Mutating a nanobody against a halobacterial PadR regulator

The starting design is a nanobody (VHH) modelled against a helix, loop and helix on a PadR family transcriptional regulator from Halobacteria. Every structure and binding outcome here comes from computation, with nothing measured.

Target sequence: MFELTGFQRDLLYVIASLDRPSGQAVKELFEEDVGEVNHGRLYPNLDTLVNRSLVSKGQLDRRTNYYEITEEGLELLRERRAWENRMVEFLD

Starting nanobody: QVQLQESGGGLVQPGGSLRLSCAASGDTSGIKKMGWYRQSPGKQRELVATIDDDGIIQHVYSVKGRFTISRENAKNAWYLQMNSLKPEDTGVYYCHAKGENNDSSWGQGTQVTVSS

Structure prediction before any mutation:
Amino acid sequence: MFELTGFQRDLLYVIASLDRPSGQAVKELFEEDVGEVNHGRLYPNLDTLVNRSLVSKGQLDRRTNYYEITEEGLELLRERRAWENRMVEFLD
Amino acid sequence: QVQLQESGGGLVQPGGSLRLSCAASGDTSGIKKMGWYRQSPGKQRELVATIDDDGIIQHVYSVKGRFTISRENAKNAWYLQMNSLKPEDTGVYYCHAKGENNDSSWGQGTQVTVSS
């Protein structure tokens, strides 16, 4: 469950925070909060999240796909947050 | 240069509605994306909703079904209709415009307070 790269985990959080985002919407919010990312890095990593069943992919229209976090993805994030809270309990 | 001015903020009870307006002036021809951000006390400014020049809309999950962004190109204005307001929606709401060169323009903000 913790085998994602930091980049993939950050993408998973960004996807979860938006209402069925397109890849472009994910890119834009990620770049606002985290840092610049190009097309060649973004989409292979989105595909990895989909292939691992952490994200599902559908169509907004004929030309635009959307992404949505799955229950498996939510559980991964929940487990990560619980682990983080234990590791740095003093920040609370 | 683009100047943005928000209006429509105020005090409202939980469950109420407000409509925020953003008027753009100056050189508006280059605006590619329009949006709304908010900042709650003690927190960083966060995205609420955007609409781009193709009409593609994005909302954050927490406002899904409650907030609607729209635009009126003839008036160089965009709006945020806020329904079913909750105390956690309290904050300063900023309109935002992003240009062709990724230049950002921000309004001065309008206070929205949701309190019983």

Numbering runs sequentially along each chain rather than by an antibody scheme, and residues belong to the nanobody unless identified as the target's.

In CDR2, Gln58 rests against target Leu18, Pro21 and Ala25 and hydrogen-bonds to the backbone of target Asp19. His59 and framework Tyr61 make backbone-to-backbone hydrogen bonds with target Asp19 and Ser17, respectively, and Tyr61 also lies against target Ser17 and Leu18. Framework Lys64 forms a salt bridge with target Asp19. Along the second helix, Lys33 of CDR1 pairs with target Glu28, while framework Tyr37 touches and hydrogen-bonds to target Glu32.

Each mutant is made from, and compared with, the best design so far, called the incumbent.

1. Q: How does p.Lys33Arg + p.Gln58Ala compare with the starting design? A: It scores about level, so the start remains the incumbent. Arg33 leans on target Glu28 but moves its salt bridge to target Glu32. Ala58 gives up glutamine's hydrogen bond and packing, only grazing target Ala25, while Leu47 gains contact with target Leu29. The gains may offset the losses.

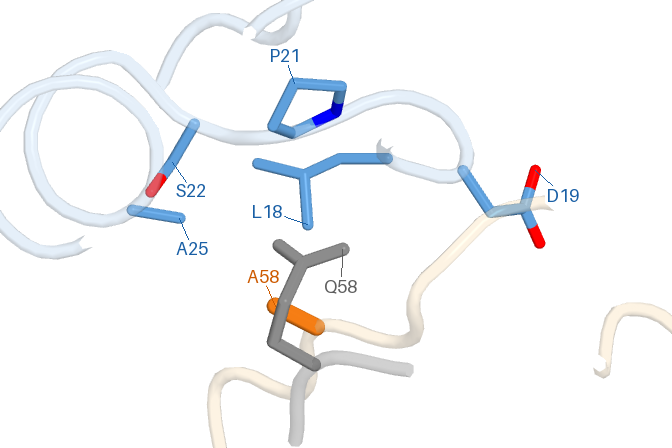
The p.Gln58Ala site, with the old side chain gray, the new one orange, and target residues including Leu18, Pro21 and Ala25 blue. Only one of the repeated predictions is pictured each time, with dashes for its possible hydrogen bonds; the description keeps to bonds found in a majority of the models.

2. Q: What follows from p.Lys33Asn + p.Gln58Glu? A: The calculation strongly disfavors it. No reliable pose emerges, so any explanation is an inference. Asn33 lacks the charge that paired with target Glu28, and Glu58 would bring a negative charge near target Asp19. Both seem ill suited to an acidic surface.

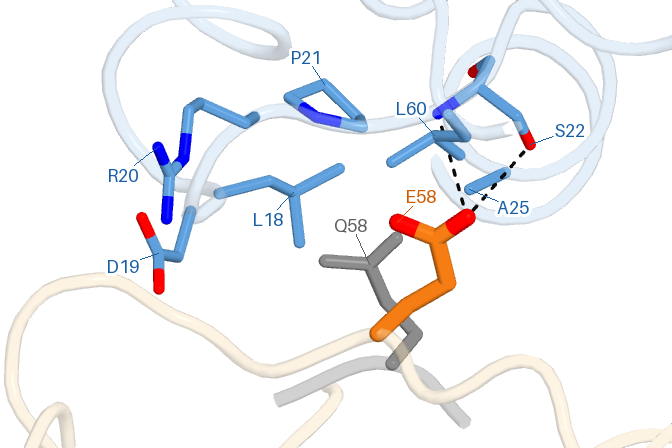
The p.Gln58Glu site with target Leu18, Asp19, Pro21 and Ala25.

3. Q: Where does p.Lys33Ser + p.His59Tyr stand? A: Predicted binding is essentially unchanged, and the incumbent stays. Ser33 loses the salt bridge to target Glu28, which suggests that this pairing is dispensable here. Tyr59 keeps the hydrogen bond to target Asp19, a main-chain interaction that does not require histidine.

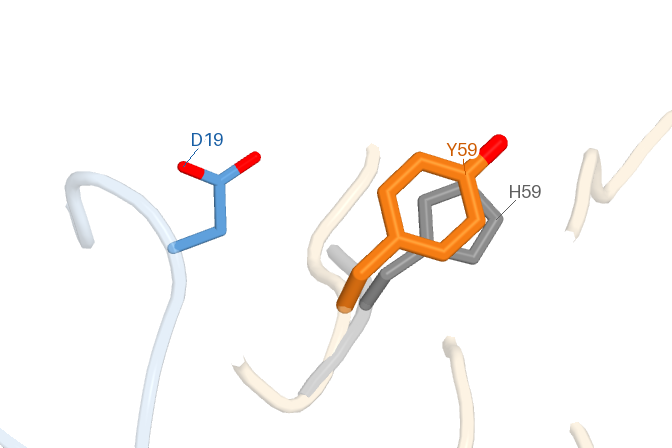
The p.His59Tyr site beside target Asp19.

4. Q: And p.Lys33Ser + p.His59Phe? A: This is a poorer predicted binder than the incumbent. It cannot be placed with confidence, leaving the bonds to target Glu28 and Asp19 without clear counterparts. Only a hydroxyl group at position 59 separates it from mutant 3, so some polarity may be useful there, though the contacts do not show why.

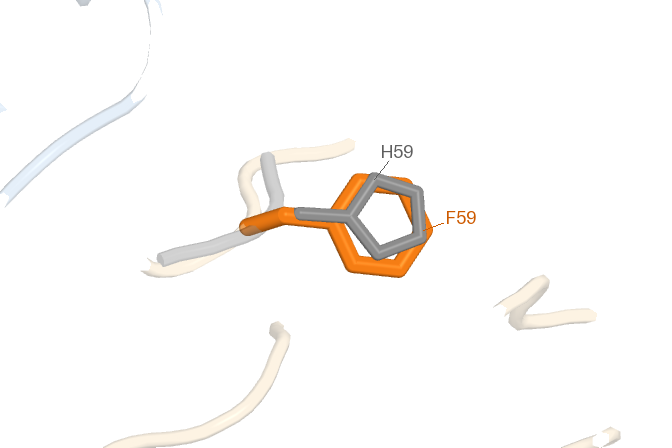
A close view of p.His59Phe.

5. Q: What is the effect of p.Lys33Arg + p.Gln58Arg? A: It is predicted to weaken binding greatly, and its pose is uncertain. Mutant 1 also carries Arg33 and holds level, so the difference lies in arginine rather than alanine at 58. A long, charged side chain probably fits badly where glutamine meets the nonpolar target residues Leu18, Pro21 and Ala25.

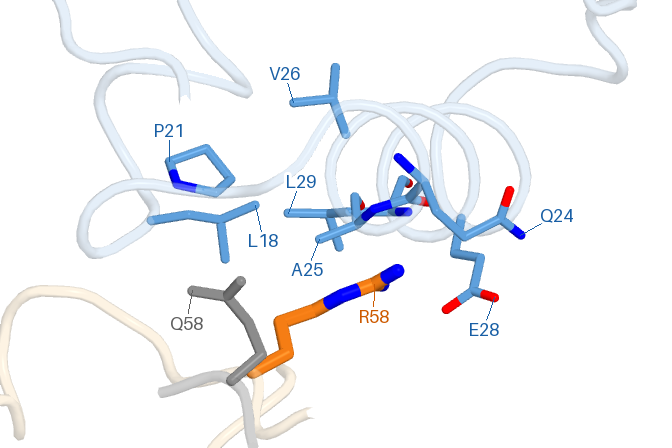
The p.Gln58Arg mutation laid onto the incumbent's pose, with target Leu18, Pro21, Ala25 and Glu28.

6. Q: How does p.Gln58Tyr + p.His59Leu fare? A: It scores far below the incumbent. With no dependable pose, neither Gln58's packing nor His59's backbone bond has a clear replacement. Tyrosine may be too bulky for the patch around target Pro21, and leucine removes polarity at 59, but their effects cannot be separated.

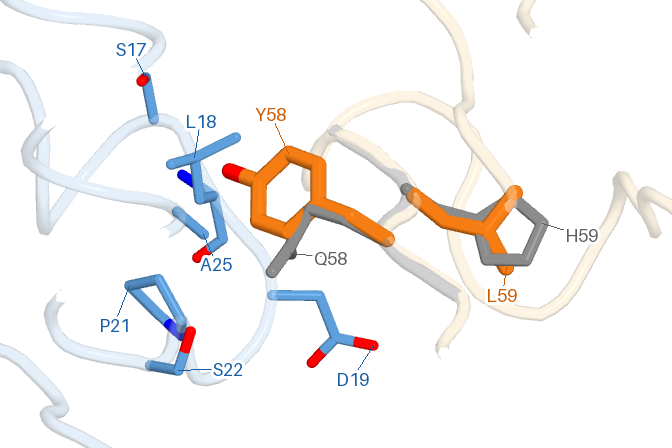
The p.Gln58Tyr + p.His59Leu pair laid onto the incumbent's pose, with target Ser17, Leu18, Asp19 and Pro21.

7. Q: What does p.Ile56Thr + p.Asn101Asp do? A: It is favored by the calculation and becomes the incumbent. Neither position 56 in CDR2 nor 101 in CDR3 touches the target consistently, before or after. The contacts therefore do not explain the gain, and both mutations are carried forward without individual credit.

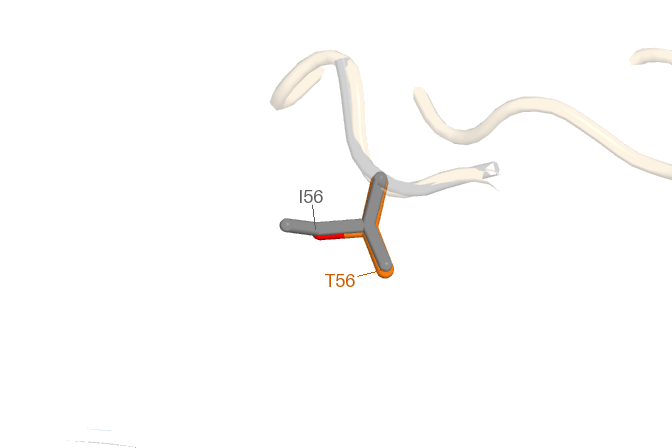
A close view of p.Ile56Thr.

8. Q: How does p.Lys33Arg + p.Gln58Ser compare? A: It is a much poorer predicted binder, with no trustworthy placement. Arginine keeps the charge that faced target Glu28, whereas serine is probably too short and polar to cover target Leu18, Pro21 and Ala25 as glutamine does. The level result with alanine in mutant 1 suggests that size is not the whole explanation.

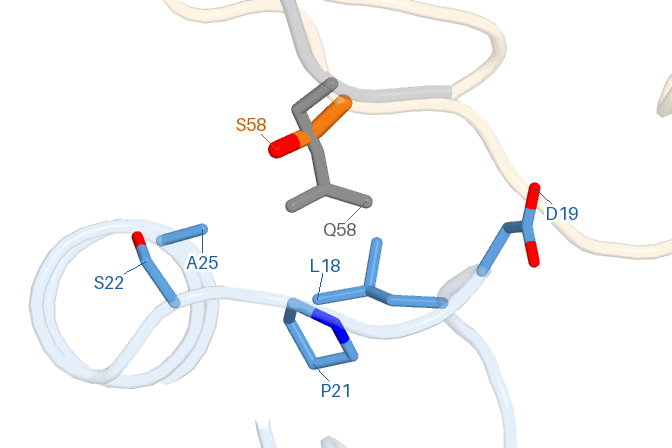
The p.Gln58Ser site with target Leu18, Asp19, Pro21 and Ala25.

9. Q: What about p.Lys33Tyr + p.Gln58Ser? A: This pair is heavily disfavored by the calculation, and its pose is unresolved. Tyrosine cannot reproduce lysine's salt bridge to target Glu28. Ser58 has now accompanied two large losses with different partners, which casts suspicion on it without isolating it.

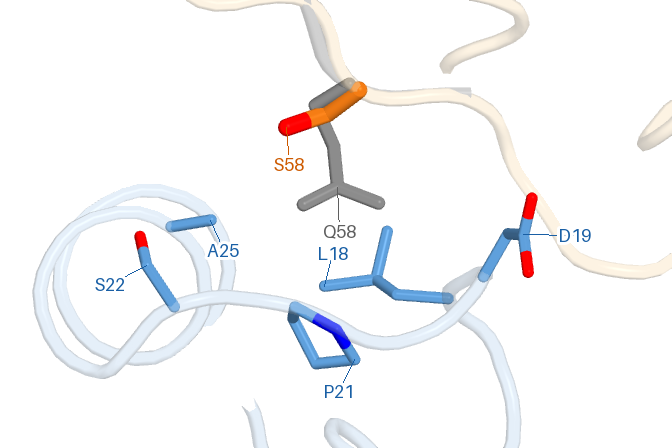
The p.Gln58Ser mutation laid onto the incumbent's pose, near target Leu18, Pro21 and Ala25.

10. Q: Where does p.Gln58Leu + p.His59Lys land? A: The calculation has no clear preference, so the incumbent is kept. Leu58 loses the hydrogen bond to target Asp19 but still covers target Leu18, Pro21 and Ala25, and Lys59 preserves the backbone pairing. Nonpolar contact at 58 may thus matter more than glutamine's hydrogen bond.

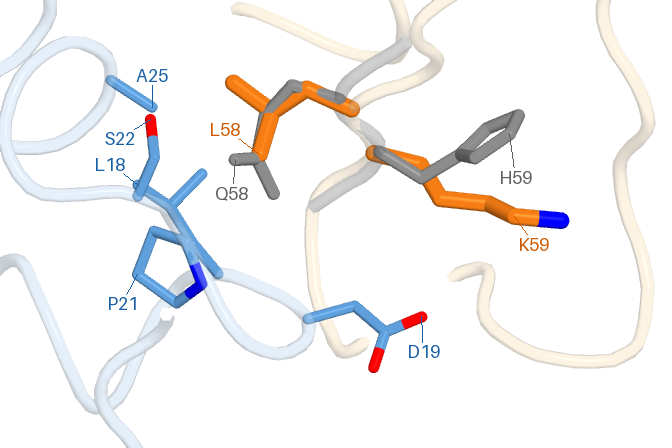
The p.Gln58Leu + p.His59Lys pair with target Leu18, Asp19, Pro21 and Ala25.

11. Q: What comes of p.Asp52Phe + p.Thr56Ile? A: The pair is predicted to strengthen binding and is carried forward. Neither old residue holds a lasting contact. Now Phe52 in CDR2 lies against target Gln24, Ala25 and Glu28, the restored Ile56 meets target Thr64, and Lys98 in CDR3 gains a salt bridge to target Glu28. Replacing a carboxylate with an aromatic ring plausibly buries more of the helix while easing charge repulsion.

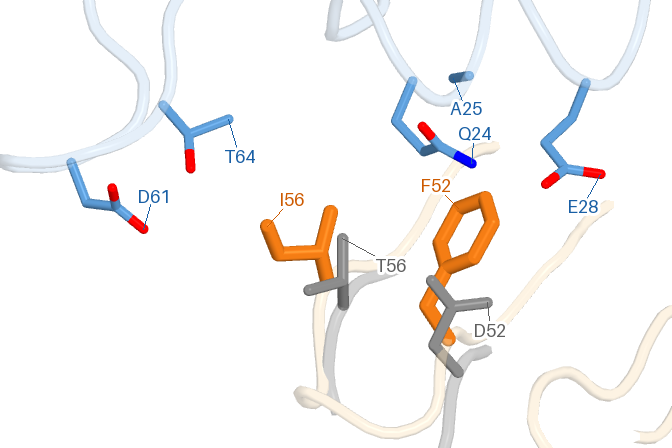
The p.Asp52Phe + p.Thr56Ile pair with target Gln24, Ala25, Glu28 and Thr64.

12. Q: How does p.His59Leu + p.Lys98Asn fare? A: It scores far below the new incumbent. Leu59 retains the backbone bond to target Asp19, while Asn98 loses the salt bridge to target Glu28. Removing a positive charge near the acidic helix may contribute, as may a nonpolar side chain at 59.

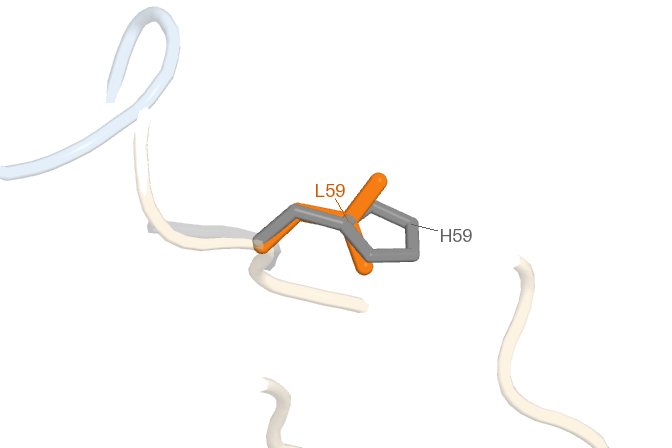
A close view of p.His59Leu.

13. Q: What is the result of p.Phe52Leu + p.Lys98Ile? A: Binding is predicted to weaken sharply, and no convincing pose is found. Leucine offers less flat surface than the ring that covered target Gln24, Ala25 and Glu28, and isoleucine cannot pair with that glutamate as lysine did. Either change, or both, could be responsible.

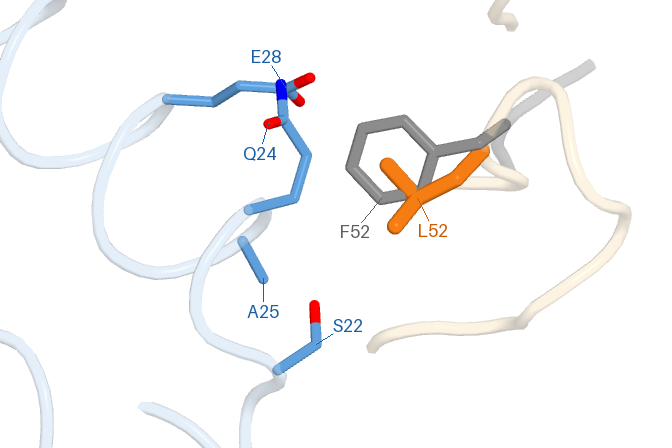
The p.Phe52Leu site with target Ser22, Gln24, Ala25 and Glu28.

14. Q: What happens with p.Ile56Val + p.Lys98Arg? A: The calculation disfavors it. Valine, one carbon smaller, no longer reaches target Thr64, while Arg98 maintains the salt bridge to target Glu28. Lost packing is the visible cost, although arginine's different shape might also matter.

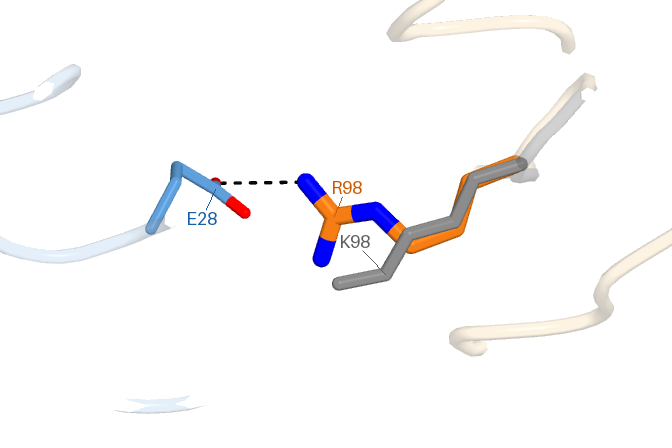
The p.Lys98Arg site beside target Glu28.

15. Q: Where does p.Gln58Ala + p.Asp103Thr stand? A: It is a far poorer predicted binder and cannot be positioned reliably. Alanine lacks the atoms with which Gln58 packs and hydrogen-bonds at the target loop, whereas Asp103 in CDR3 has no regular contact to lose. Yet Ala58 is tolerated in mutant 1, so either its cost depends on the surrounding sequence or Thr103 does indirect harm.

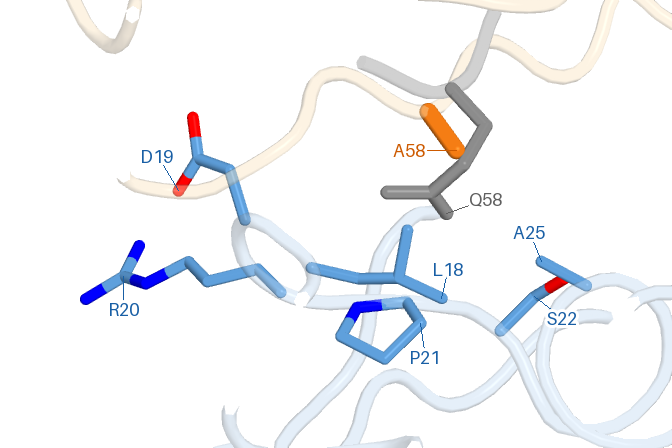
The p.Gln58Ala site with target Leu18, Asp19, Pro21 and Ala25.

16. Q: What does p.Phe52Ser + p.Ile56Phe do? A: It scores below the incumbent. Ser52 gives up the ring's contacts with the helix, and Lys98 loses its pairing with target Glu28. Phe56 rests on target Leu60, whereas isoleucine met target Thr64. A ring at 56 apparently does not make up for the one removed at 52.

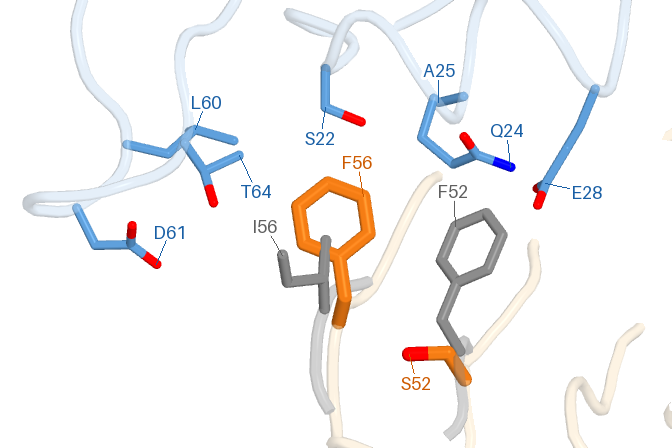
The p.Phe52Ser + p.Ile56Phe pair with target Gln24, Ala25, Glu28, Leu60 and Thr64.

17. Q: How does p.Met34Glu + p.Ser104Arg compare? A: It is a better predicted binder and takes over as incumbent. Arg104 in CDR3 forms a salt bridge with target Glu32, where serine had no stable contact. Ile56 gains contact with target Leu60, while Lys98 loses its bridge to target Glu28. Position 34 in CDR1 has no consistent target partner in either form. The new charge pair is a plausible cause, but a contribution from Glu34 cannot be excluded.

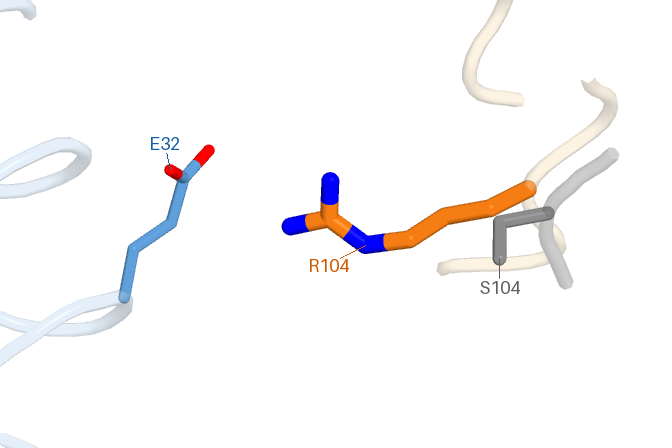
The p.Ser104Arg site beside target Glu32.

18. Q: What follows from p.Gln58Asn + p.His59Leu? A: The pair is predicted to weaken binding. Both hydrogen bonds to target Asp19 survive, as does contact with target Pro21 and Ala25, but the shorter Asn58 misses target Leu18. Ile56 also leaves target Leu60, while Leu47 meets target Leu29 and Lys98 regains target Glu28. The lost packing, or leucine at 59, may outweigh those additions.

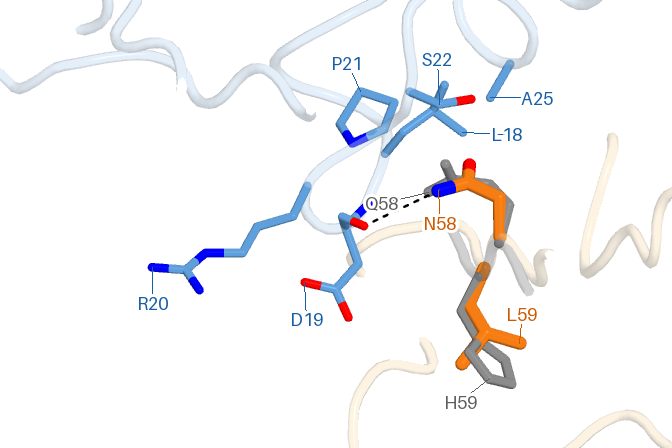
The p.Gln58Asn + p.His59Leu pair with target Leu18, Asp19, Pro21 and Ala25.

19. Q: What is the effect of p.Lys33Arg + p.Gly99Leu? A: It scores on a par with the incumbent and is not adopted. Arg33 bridges target Glu28 and Glu32, where lysine engaged only the former, and position 99 in CDR3 still lacks a firm contact. Leu47 picks up target Leu29 and Lys98 pairs with target Glu28, but Ile56 loses target Leu60. Extra salt bridges to glutamates that already have partners may add little.

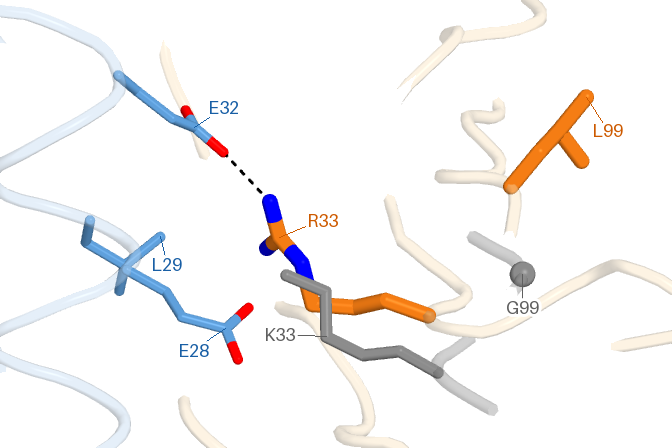
The p.Lys33Arg + p.Gly99Leu pair with target Glu28, Leu29 and Glu32.

The best design overall is mutant 17, which differs from the start by p.Met34Glu + p.Asp52Phe + p.Asn101Asp + p.Ser104Arg. It is a far better predicted binder than the starting nanobody, and its interface is modelled with moderate confidence.

Final nanobody: QVQLQESGGGLVQPGGSLRLSCAASGDTSGIKKEGWYRQSPGKQRELVATIFDDGIIQHVYSVKGRFTISRENAKNAWYLQMNSLKPEDTGVYYCHAKGEDNDRSWGQGTQVTVSS

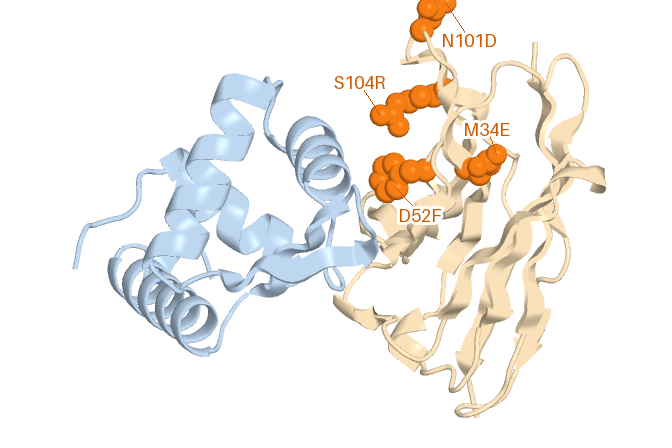
The whole final complex, with the target pale blue, the nanobody pale orange, and side chains that differ from the start as orange spheres.

Around the target loop, the predictions favor keeping the original anchor: backbone hydrogen bonds from His59 and Tyr61, the salt bridge from Lys64, and a medium-sized, uncharged side chain at 58 covering target Leu18, Pro21 and Ala25. Glutamine or leucine serves there. Charged, aromatic and shorter polar replacements appear only in disfavored mutants, and alanine is unreliable. Position 59 accepts histidine, tyrosine or lysine, whereas every mutant with leucine or phenylalanine there scores lower.

Along the target helix and nearby strands, the predictions favor nonpolar packing alongside positive charge. Phe52 covers target Gln24, Ala25 and Glu28, and Ile56 reaches target Leu60 or Thr64. Lys33 pairs with target Glu28, though arginine or serine can be tolerated, and Tyr37 and Arg104 engage target Glu32. Lys98 seems worth keeping even though its salt bridge comes and goes, since every mutant that replaces it is disfavored.

Because the mutations come in pairs, most of these preferences remain inferences, and the contacts give no role to Glu34 or Asp101. Within those limits, the predictions argue against shrinking Phe52, putting charge or bulk at 58, or making position 59 purely nonpolar.